# Binding at an exposed tyrosine: a nanobody against a C40 family peptidase

A tyrosine side chain stands out on a surface loop of this target, a C40 family peptidase from Bacillota, and much of the starting nanobody gathers around it. C40 peptidases are commonly cysteine peptidases that cut bacterial cell wall peptides. The structures and the effects on binding described here are all computed estimates, and none has been tested by experiment.

Target sequence: MGVPYVWGGTAPDGWDCSGYTQYVMKENGITIPRTAVEQYNTGTAVNKTDLKAGDLVFFTTYKPGASHVGFYMGDGKFIHASSAAKEVTINSLSEDYYTQHYIGARRYIQ

Starting nanobody: EVQLVESGGGLVQPGGSLRLSCAASDYISDDTPMGWYRQAPGKGREFVAAIDHDGDTYYADSVKGRFTISRDNSKNTVYLQMNSLRAEDTAVYYCAAFVEGKTPKEYWGQGTQVTVSS

In silico complex, binder last:
């Protein structure tokens, strides 16, 4: 049961970061809310030091609160979709941008 | 390199209106989230309004119902219509664009002064 991954691929039409996480969770039999804000407010909080693969990681960008979300993959990396960039890609939580914008994590699996 | 240029600021009386414009000097994807922030003297930068990749809009509680953000992608421009202006709206207003993805980047304009005074 792996998270679908398309290296350098395009996010499906009409999906943003939280639509991607919702889709992947649905494919694994887990229902989560549609928006990043709701996904952030609903799951079980996880400290950054306790992250496990499959945890959702959240960031604040263009508005206050959770505006971007991805899946933690282990080893400090996360996979995420951007409808603006039309891509699913992998970044590191240690990159300055994502470190500065990180607001927390939530666990839905287990 | 993208440059954001704000215009439309100025001096206005309480209850008046202004329309701010933010033009991009180079192409920005129609789906790039953009927003307006403001900073009054001696205060931190404050969120005002944003428009996201789906065209949904978000506003600070202090401006909701008075300010409207809109986007004209044919002109590479974002607008902030400010109505019913109050003294507490006095600030430098900054436009921002938030490029997401593999190489994320924030772009900020130089700011335009809005002064609401009798």
């Amino acid at each position: 049961m792996g998270v679908p991954y398309v290296w350098g691929g395009t996010a499906p039409d009409g999906w943003d970061c939280s639509g991607y996480t919702q889709y992947v969770m649905k494919e694994n039999g887990i229902t989560i809310p549609r928006t990043a804000v709701e996904q952030y407010n609903t799951g079980t909080a996880v400290n950054k030091t306790d992250l496990k693969a499959g945890d959702l990681v959240f960031f604040t960008t263009y508005k206050p609160g959770a505006s971007h979300v991805g899946f933690y993959m282990g080893d400090g990396k996360f996979i995420h979709a951007s409808s603006a960039a039309k891509e699913v890609t992998i970044n590191s939580l240690s990159e300055d941008y994502y470190t500065q914008h990180y607001i927390g994590a939530r666990r839905y699996i287990q | 390199e993208v440059q954001l240029v704000e215009s439309g600021g100025g001096l206005v009386q309480p209850g008046g209106s202004l329309r701010l414009s933010c033009a991009a000097s180079d192409y920005i994807s129609d789906d790039t989230p953009m927003g307006w922030y403001r900073q009054a003297p001696g205060k931190g930068r404050e969120f005002v309004a944003a428009i996201d990749h789906d065209g949904d809009t978000y506003y600070a509680d202090s401006v909701k119902g008075r300010f409207t953000i809109s986007r004209d992608n044919s002109k590479n421009t974002v607008y902030l219509q400010m109505n019913s202006l109050r003294a507490e709206d006095t600030a430098v207003y900054y436009c921002a664009a938030f490029v997401e993805g593999k190489t994320p980047k924030e772009y900020w304009g130089q700011g335009t002064q809005v002064t609401v005074s009798s």

Numbering runs sequentially along each chain, not by an antibody scheme. The exposed tyrosine is the target's Tyr62. In the starting model, the binder's Pro33, Ala50, Asp52, His53, Tyr58 and Phe98 all lie against it, and Tyr37 hydrogen-bonds to its backbone. Framework Phe47 covers the neighboring Lys63 and Pro64. CDR3 runs on to a strand (Glu87 to Asn91) and a helix carrying Tyr97, Tyr98 and His101.

## CDR3 along the strand and the helix

The first mutant combines lysine 102 to arginine with glutamate 106 to glutamine. Lys102 hydrogen-bonds through its own backbone to the target's Glu87 and Asn91, while its side chain lies along Thr89 and bonds to the backbone of Ile90. Glu106 rests on Tyr97 and hydrogen-bonds to His101. Predicted affinity hardly moves, so the starting design remains the current lead. Arg102 keeps the backbone bonds and Thr89 but loses the Ile90 bond; Gln106 keeps Tyr97 but loses His101. Probably the shared length and positive charge of lysine and arginine make that exchange mild.

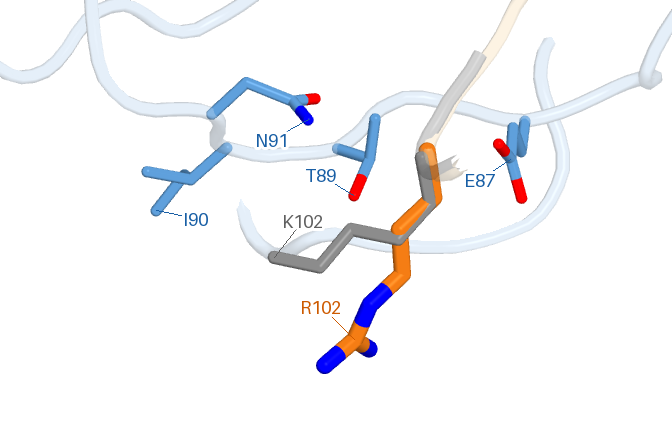
Close-up of lysine 102 to arginine beside the target's Glu87, Thr89, Ile90 and Asn91, with the old side chain in gray, the new one in orange and the target's residues in blue. These views use one predicted model apiece and draw its polar contacts as dashes; only those that persist from model to model count as bonds in the text.

The next mutant pairs valine 99 to tyrosine with glutamate 106 to aspartate. Val99 has no lasting contact with the target, and Glu106 has the Tyr97 and His101 contacts just described. Predicted affinity rises, and both edits are carried forward in a new current lead. Tyr99 now covers the target's Ala84 and Ala85, while Asp106 hydrogen-bonds to both Tyr97 and His101. Glu100 also gains contacts with Thr61 and His68. The shorter acid may suit the helix better, but this pair alone cannot say which edit matters.

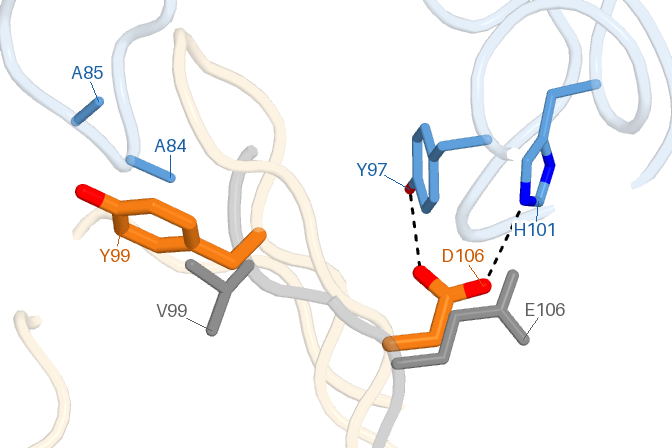
Close-up of valine 99 to tyrosine and glutamate 106 to aspartate, with the target's Ala84, Ala85, Tyr97 and His101.

## Around Asp16 and Tyr62

Histidine 53 to alanine is now combined with glutamate 100 to arginine. In the current lead, His53 hydrogen-bonds to the target's Asp16 and also touches Ser83. Glu100 bonds to Thr61, lies against Thr61 and His68, and makes a backbone hydrogen bond to Ser82. Predicted affinity falls sharply, and the lead stands. Ala53 reaches nothing, Arg100 only grazes Tyr62, Ser82 and Ser83, and Ala50 and Tyr99 lose their contacts too. Alanine has no polar side chain with which to replace the bond to Asp16, a likely part of the loss, though the two edits cannot be separated.

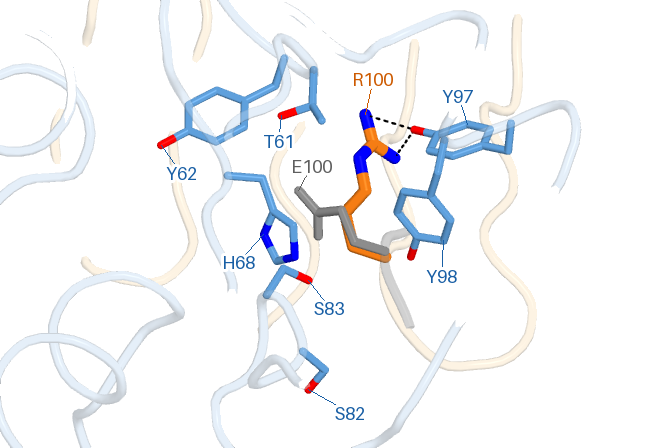
Close-up of glutamate 100 to arginine, with the target's Thr61, Tyr62, His68, Ser82, Ser83, Tyr97 and Tyr98.

Another double mutant changes proline 33 to lysine and lysine 102 to tryptophan. Pro33 sits against Tyr62, and Lys102 holds the strand as before. Here predicted affinity decreases steeply; neither edit is kept. Lys33 still touches Tyr62 and even gains a hydrogen bond to Ser83. Trp102 rests on Ile90 and keeps the backbone bond to Asn91, but loses the one to Glu87 and the contact with Thr89. Tryptophan's bulk and lack of charge probably suit the strand poorly, although Lys33 may share the blame.

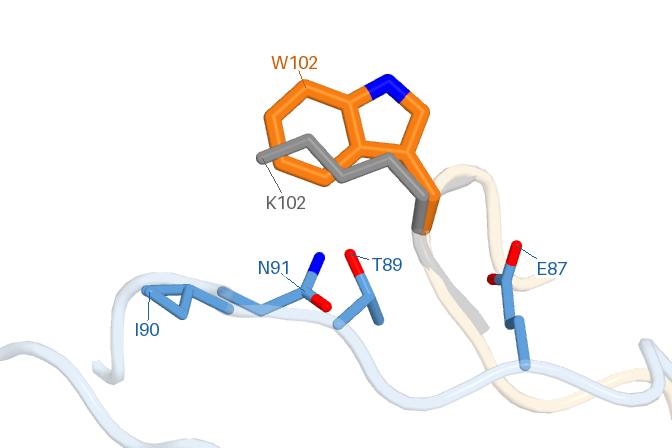
Close-up of lysine 102 to tryptophan, with the target's Glu87, Thr89, Ile90 and Asn91.

## CDR1 facing Ser83 to Lys86

Aspartate 31 to proline is tested alone. Asp31 touches the target's Ser83 and forms a salt bridge with Lys86. Without it, predicted affinity falls, and the current lead keeps its aspartate. Pro31 finds no lasting contact, and His53 and Glu100 lose their bonds to Asp16 and Thr61. A plausible reason is that proline offers no charge to pair with Lys86.

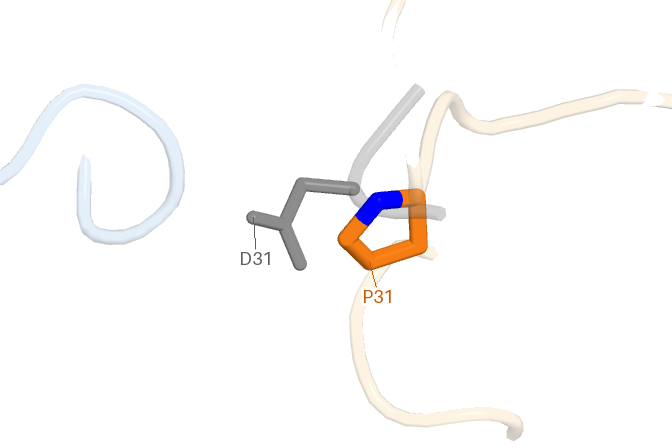
Close-up of aspartate 31 to proline, with the old binder laid onto the new pose and no target residue close enough to be drawn.

The same position then receives a tyrosine: aspartate 31 to tyrosine, again giving up the salt bridge with Lys86. This time predicted affinity is essentially unchanged, and the lead is retained. Tyr31 lies against both Ser83 and Lys86, while nearby Ser29 gains a hydrogen bond to the backbone of Ala84. The broad ring seems to make up in contact for what it lacks in charge.

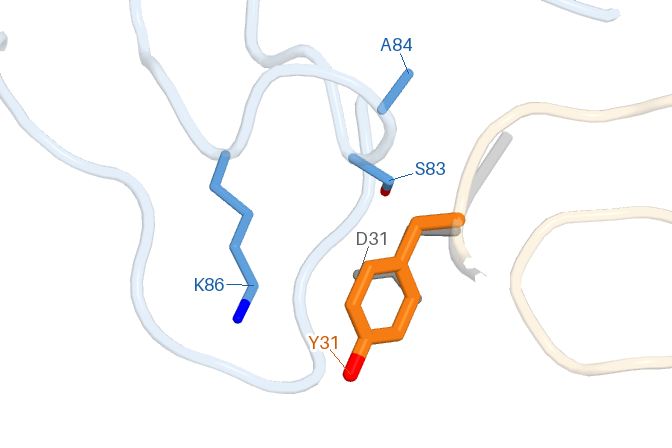
Close-up of aspartate 31 to tyrosine, with the target's Ser83, Ala84 and Lys86.

## Both ends of CDR3

One mutant carries phenylalanine 98 to tyrosine and aspartate 106 to valine. Phe98 covers Thr61 and Tyr62; Asp106 hydrogen-bonds to Tyr97 and His101. Predicted affinity decreases, so both edits are dropped. Tyr98 keeps the contacts of the phenylalanine, whereas Val106 retains only its touch on Tyr97. The likelier cause is valine's inability to hydrogen-bond, but the pairing leaves this unproven.

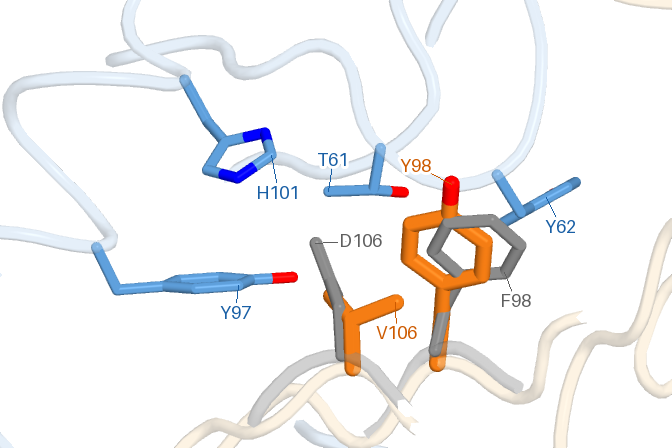
Close-up of phenylalanine 98 to tyrosine and aspartate 106 to valine, with the target's Thr61, Tyr62, Tyr97 and His101.

Serine 29 to tyrosine comes together with lysine 102 to leucine. Ser29 only brushes Ala84, while Lys102 has its full set of strand contacts. The result is a fall in predicted affinity, and the lead is unaltered. Tyr29 settles on nothing, and Leu102 merely skims Ala85 and Glu87. Asp31 also loses Ser83 and its Lys86 salt bridge. Leucine, uncharged and nonpolar, probably cannot replace lysine's polar contacts, though Tyr29 may contribute.

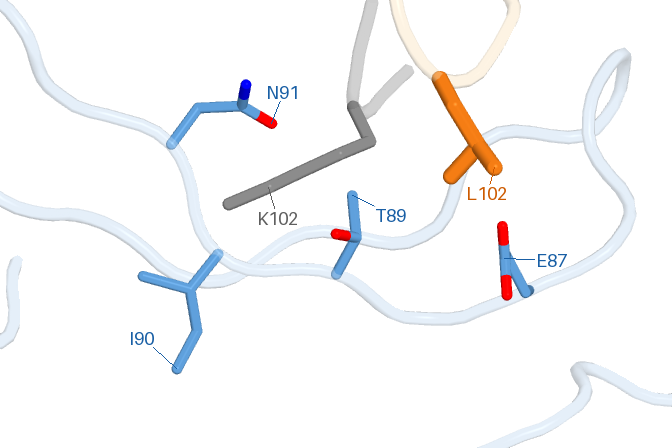
Close-up of lysine 102 to leucine, with the target's Glu87, Thr89, Ile90 and Asn91.

Lysine 102 to arginine now appears by itself, giving a clean view of that exchange against the same strand contacts. Predicted affinity stays level, and lysine remains in the current lead. Arg102 keeps both backbone bonds and gains a hydrogen bond to Thr89, but gives up the one to the backbone of Ile90. One polar contact appears to stand in for another.

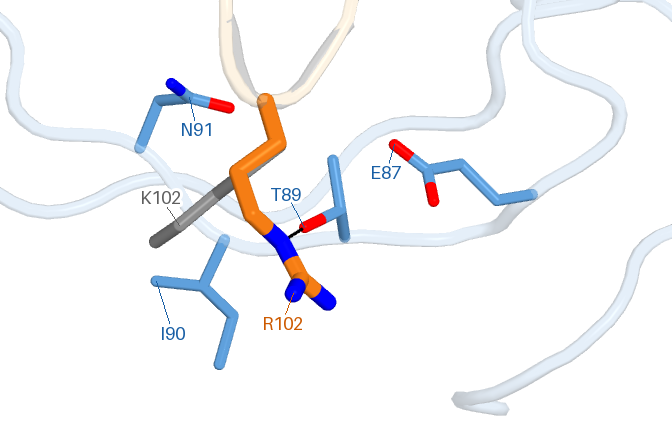
Close-up of lysine 102 to arginine as a single edit, with the target's Glu87, Thr89, Ile90 and Asn91.

At the helix, aspartate 106 to phenylalanine is also a single edit, replacing the residue bonded to Tyr97 and His101. Predicted affinity falls, and the edit is not carried on. Phe106 turns up against Thr61 and Tyr62 instead, and Phe98 moves onto Tyr97. Ala50, Tyr99 and Glu100 each lose a contact. The large, nonpolar ring presumably cannot fill the small acid's role.

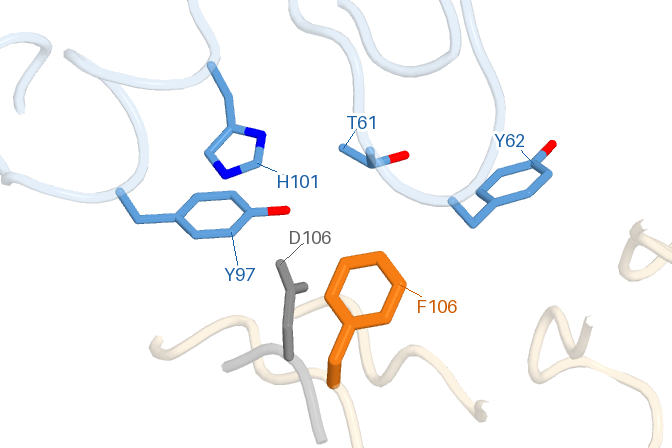
Close-up of aspartate 106 to phenylalanine, with the target's Thr61, Tyr62, Tyr97 and His101.

Tyrosine 99 to valine restores the starting residue while leaving Asp106 in place. Tyr99 covers Ala84 and Ala85. Its removal leaves predicted affinity about where it was, and the current lead keeps the tyrosine. Val99 just grazes Tyr97, and Asp31 shifts from Ser83 to Ala84. This suggests that aspartate 106, not tyrosine 99, accounts for much of the earlier predicted gain.

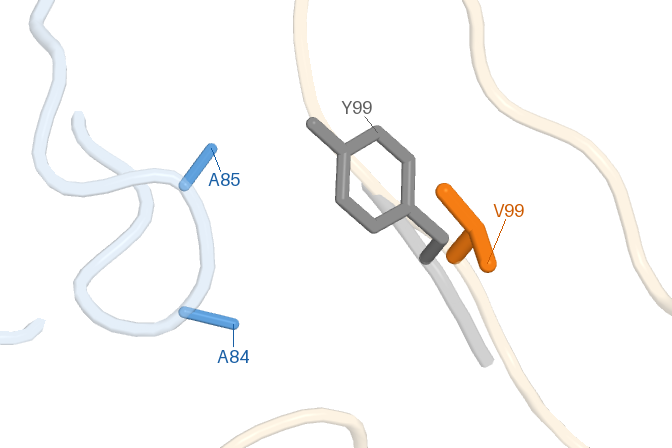
Close-up of tyrosine 99 to valine, with the target's Ala84 and Ala85.

## CDR2 and CDR1 over the loops

Alanine 50 to arginine changes a small residue resting against Tyr62. Predicted affinity drops heavily, so alanine stays. Arg50 still touches Tyr62 but brings its positive charge near the target's Lys63. Tyr37 loses its bond to the backbone of Tyr62, and Phe47 leaves Lys63 and Pro64. Arginine's size and like charge are the probable problem.

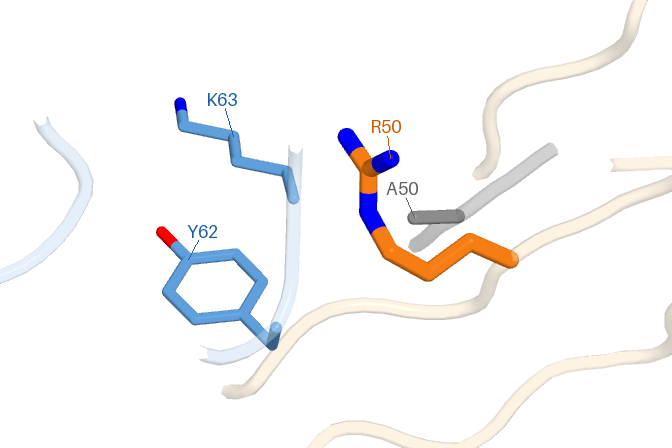
Close-up of alanine 50 to arginine, with the target's Tyr62 and Lys63.

In CDR1, threonine 32 to valine replaces a side chain that only skims Ala84. Predicted affinity increases, and valine 32 joins the current lead beside tyrosine 99 and aspartate 106. Val32 sits firmly against Ala84, and Glu100 gains a side-chain hydrogen bond to Ser82, while Tyr99 lets go of both alanines. A nonpolar side chain likely suits the nonpolar Ala84 better.

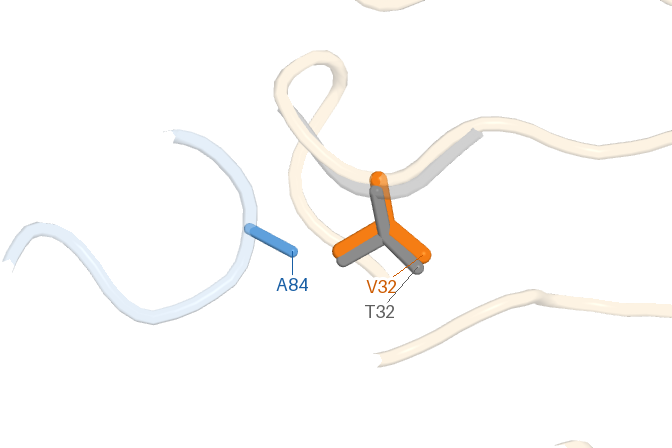
Close-up of threonine 32 to valine, with the target's Ala84.

A double mutant next joins tyrosine 58 to glutamate with aspartate 106 to methionine. Tyr58 lies over Tyr62 and Lys63; in this lead, Asp106 hydrogen-bonds to Tyr97 alone. Predicted affinity plunges, and both edits are discarded. Glu58 keeps Lys63 but loses Tyr62, and Met106 touches Tyr97 and His101 without a hydrogen bond. Losing an aromatic ring beside Tyr62 is a reasonable suspect, but not an isolated one.

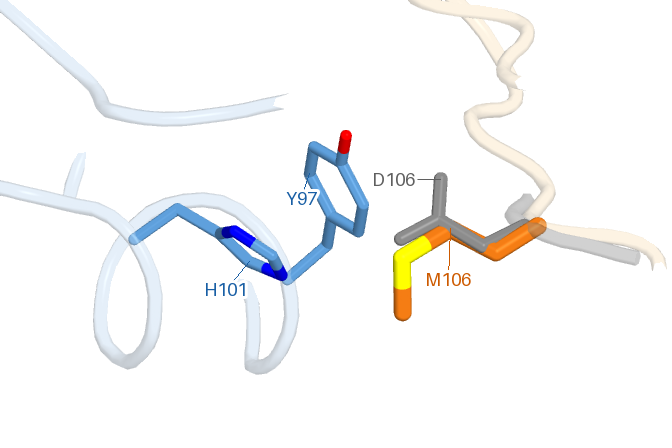
Close-up of aspartate 106 to methionine, with the target's Tyr97 and His101.

Aspartate 54 to serine removes a negative charge lying close to the target's own Asp16. Predicted affinity barely changes, and aspartate remains. Ser54 makes no lasting contact. The like charges were perhaps too weakly coupled for their removal to matter.

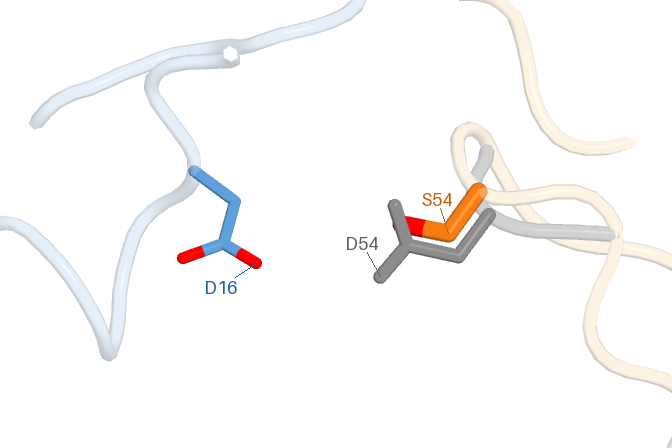
Close-up of aspartate 54 to serine, with the target's Asp16.

Tyrosine 58 to glutamate returns, now with glycine 101 to asparagine. Gly101 makes backbone hydrogen bonds to Asn91 and Tyr98. Again predicted affinity falls steeply, and the lead holds. Glu58 once more loses Tyr62; Asn101 touches Ala85 and keeps the Tyr98 bond but not the one to Asn91. Asparagine's added side chain may disturb that close backbone contact, yet the shared glutamate 58 is an equally good explanation.

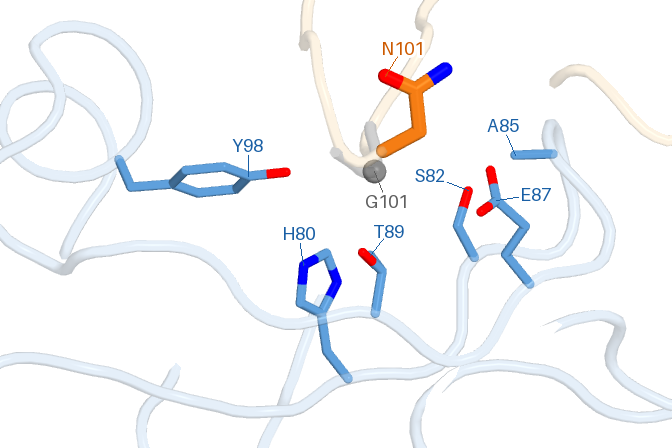
Close-up of glycine 101 to asparagine, with the target's His80, Ser82, Ala85, Glu87, Thr89 and Tyr98.

Proline 33 to methionine tests the residue against Tyr62 without a partner edit. Predicted affinity falls markedly, and proline is kept. Met33 still reaches Tyr62, but Val32 leaves Ala84 and His53 loses its bond to Asp16. The direct contact does not explain the drop; proline's compact, rigid shape may matter more.

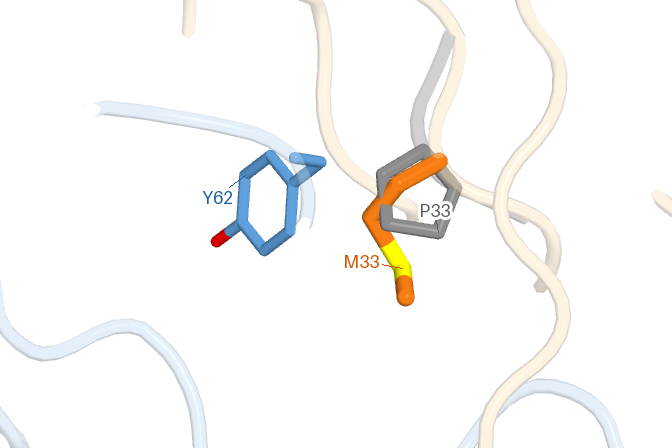
Close-up of proline 33 to methionine, with the target's Tyr62.

Serine 29 to aspartate is paired with lysine 102 to arginine. Ser29 only grazes Lys86, and Lys102 has its usual strand contacts. Predicted affinity is effectively the same, and neither edit is adopted. Asp29 forms a salt bridge with Lys86, just as Asp31 stops resting on that lysine; Arg102 adds one with Glu87. The new acid perhaps duplicates a charge pairing that Asp31 already supplies.

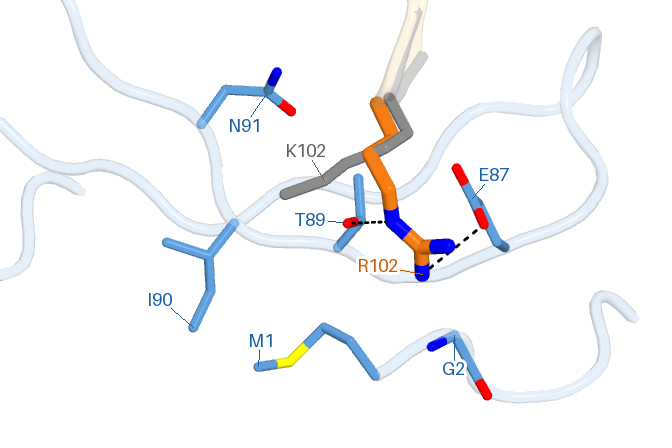
Close-up of lysine 102 to arginine in the mutant with aspartate 29, with the target's Glu87, Thr89, Ile90 and Asn91 among the residues drawn.

The overall best is therefore the starting nanobody with threonine 32 to valine, valine 99 to tyrosine and glutamate 106 to aspartate. Its predicted affinity is far above the start's, though its modeled pose earns only moderate confidence.

Final nanobody: EVQLVESGGGLVQPGGSLRLSCAASDYISDDVPMGWYRQAPGKGREFVAAIDHDGDTYYADSVKGRFTISRDNSKNTVYLQMNSLRAEDTAVYYCAAFYEGKTPKDYWGQGTQVTVSS

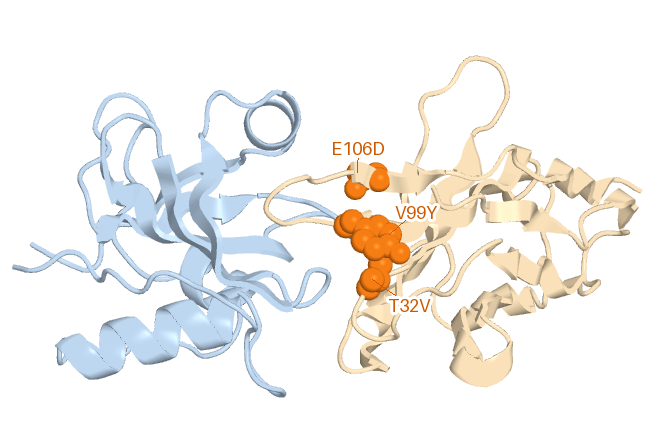
The whole final complex, with the target in pale blue, the binder in pale orange and the side chains that differ from the start as orange spheres.

## What this target wants from a binder

The predictions favor a compact, largely aromatic surface around the target's Tyr62. Proline 33 and alanine 50 should stay small: methionine at 33 and arginine at 50 are each costly alone. Tyrosine 58 looks valuable, although glutamate there was only tried alongside other edits. Histidine 53, bonded to Asp16, and glutamate 100 also seem worth keeping, with the same reservation.

Facing Ala84, position 32 favors a small nonpolar side chain such as valine. Near Lys86, position 31 accepts aspartate or tyrosine but not proline. Along the strand, position 102 takes lysine or arginine equally well, while tryptophan and leucine look poor, though neither was tested alone. At Tyr97, position 106 favors aspartate; phenylalanine is worse by itself, and valine and methionine appear only in losing pairs. Positions 54 and 99 tolerate change and offer little leverage. What to avoid, then, is bulk or added positive charge beside Tyr62 and Lys63, and nonpolar replacements where CDR3 makes its polar contacts.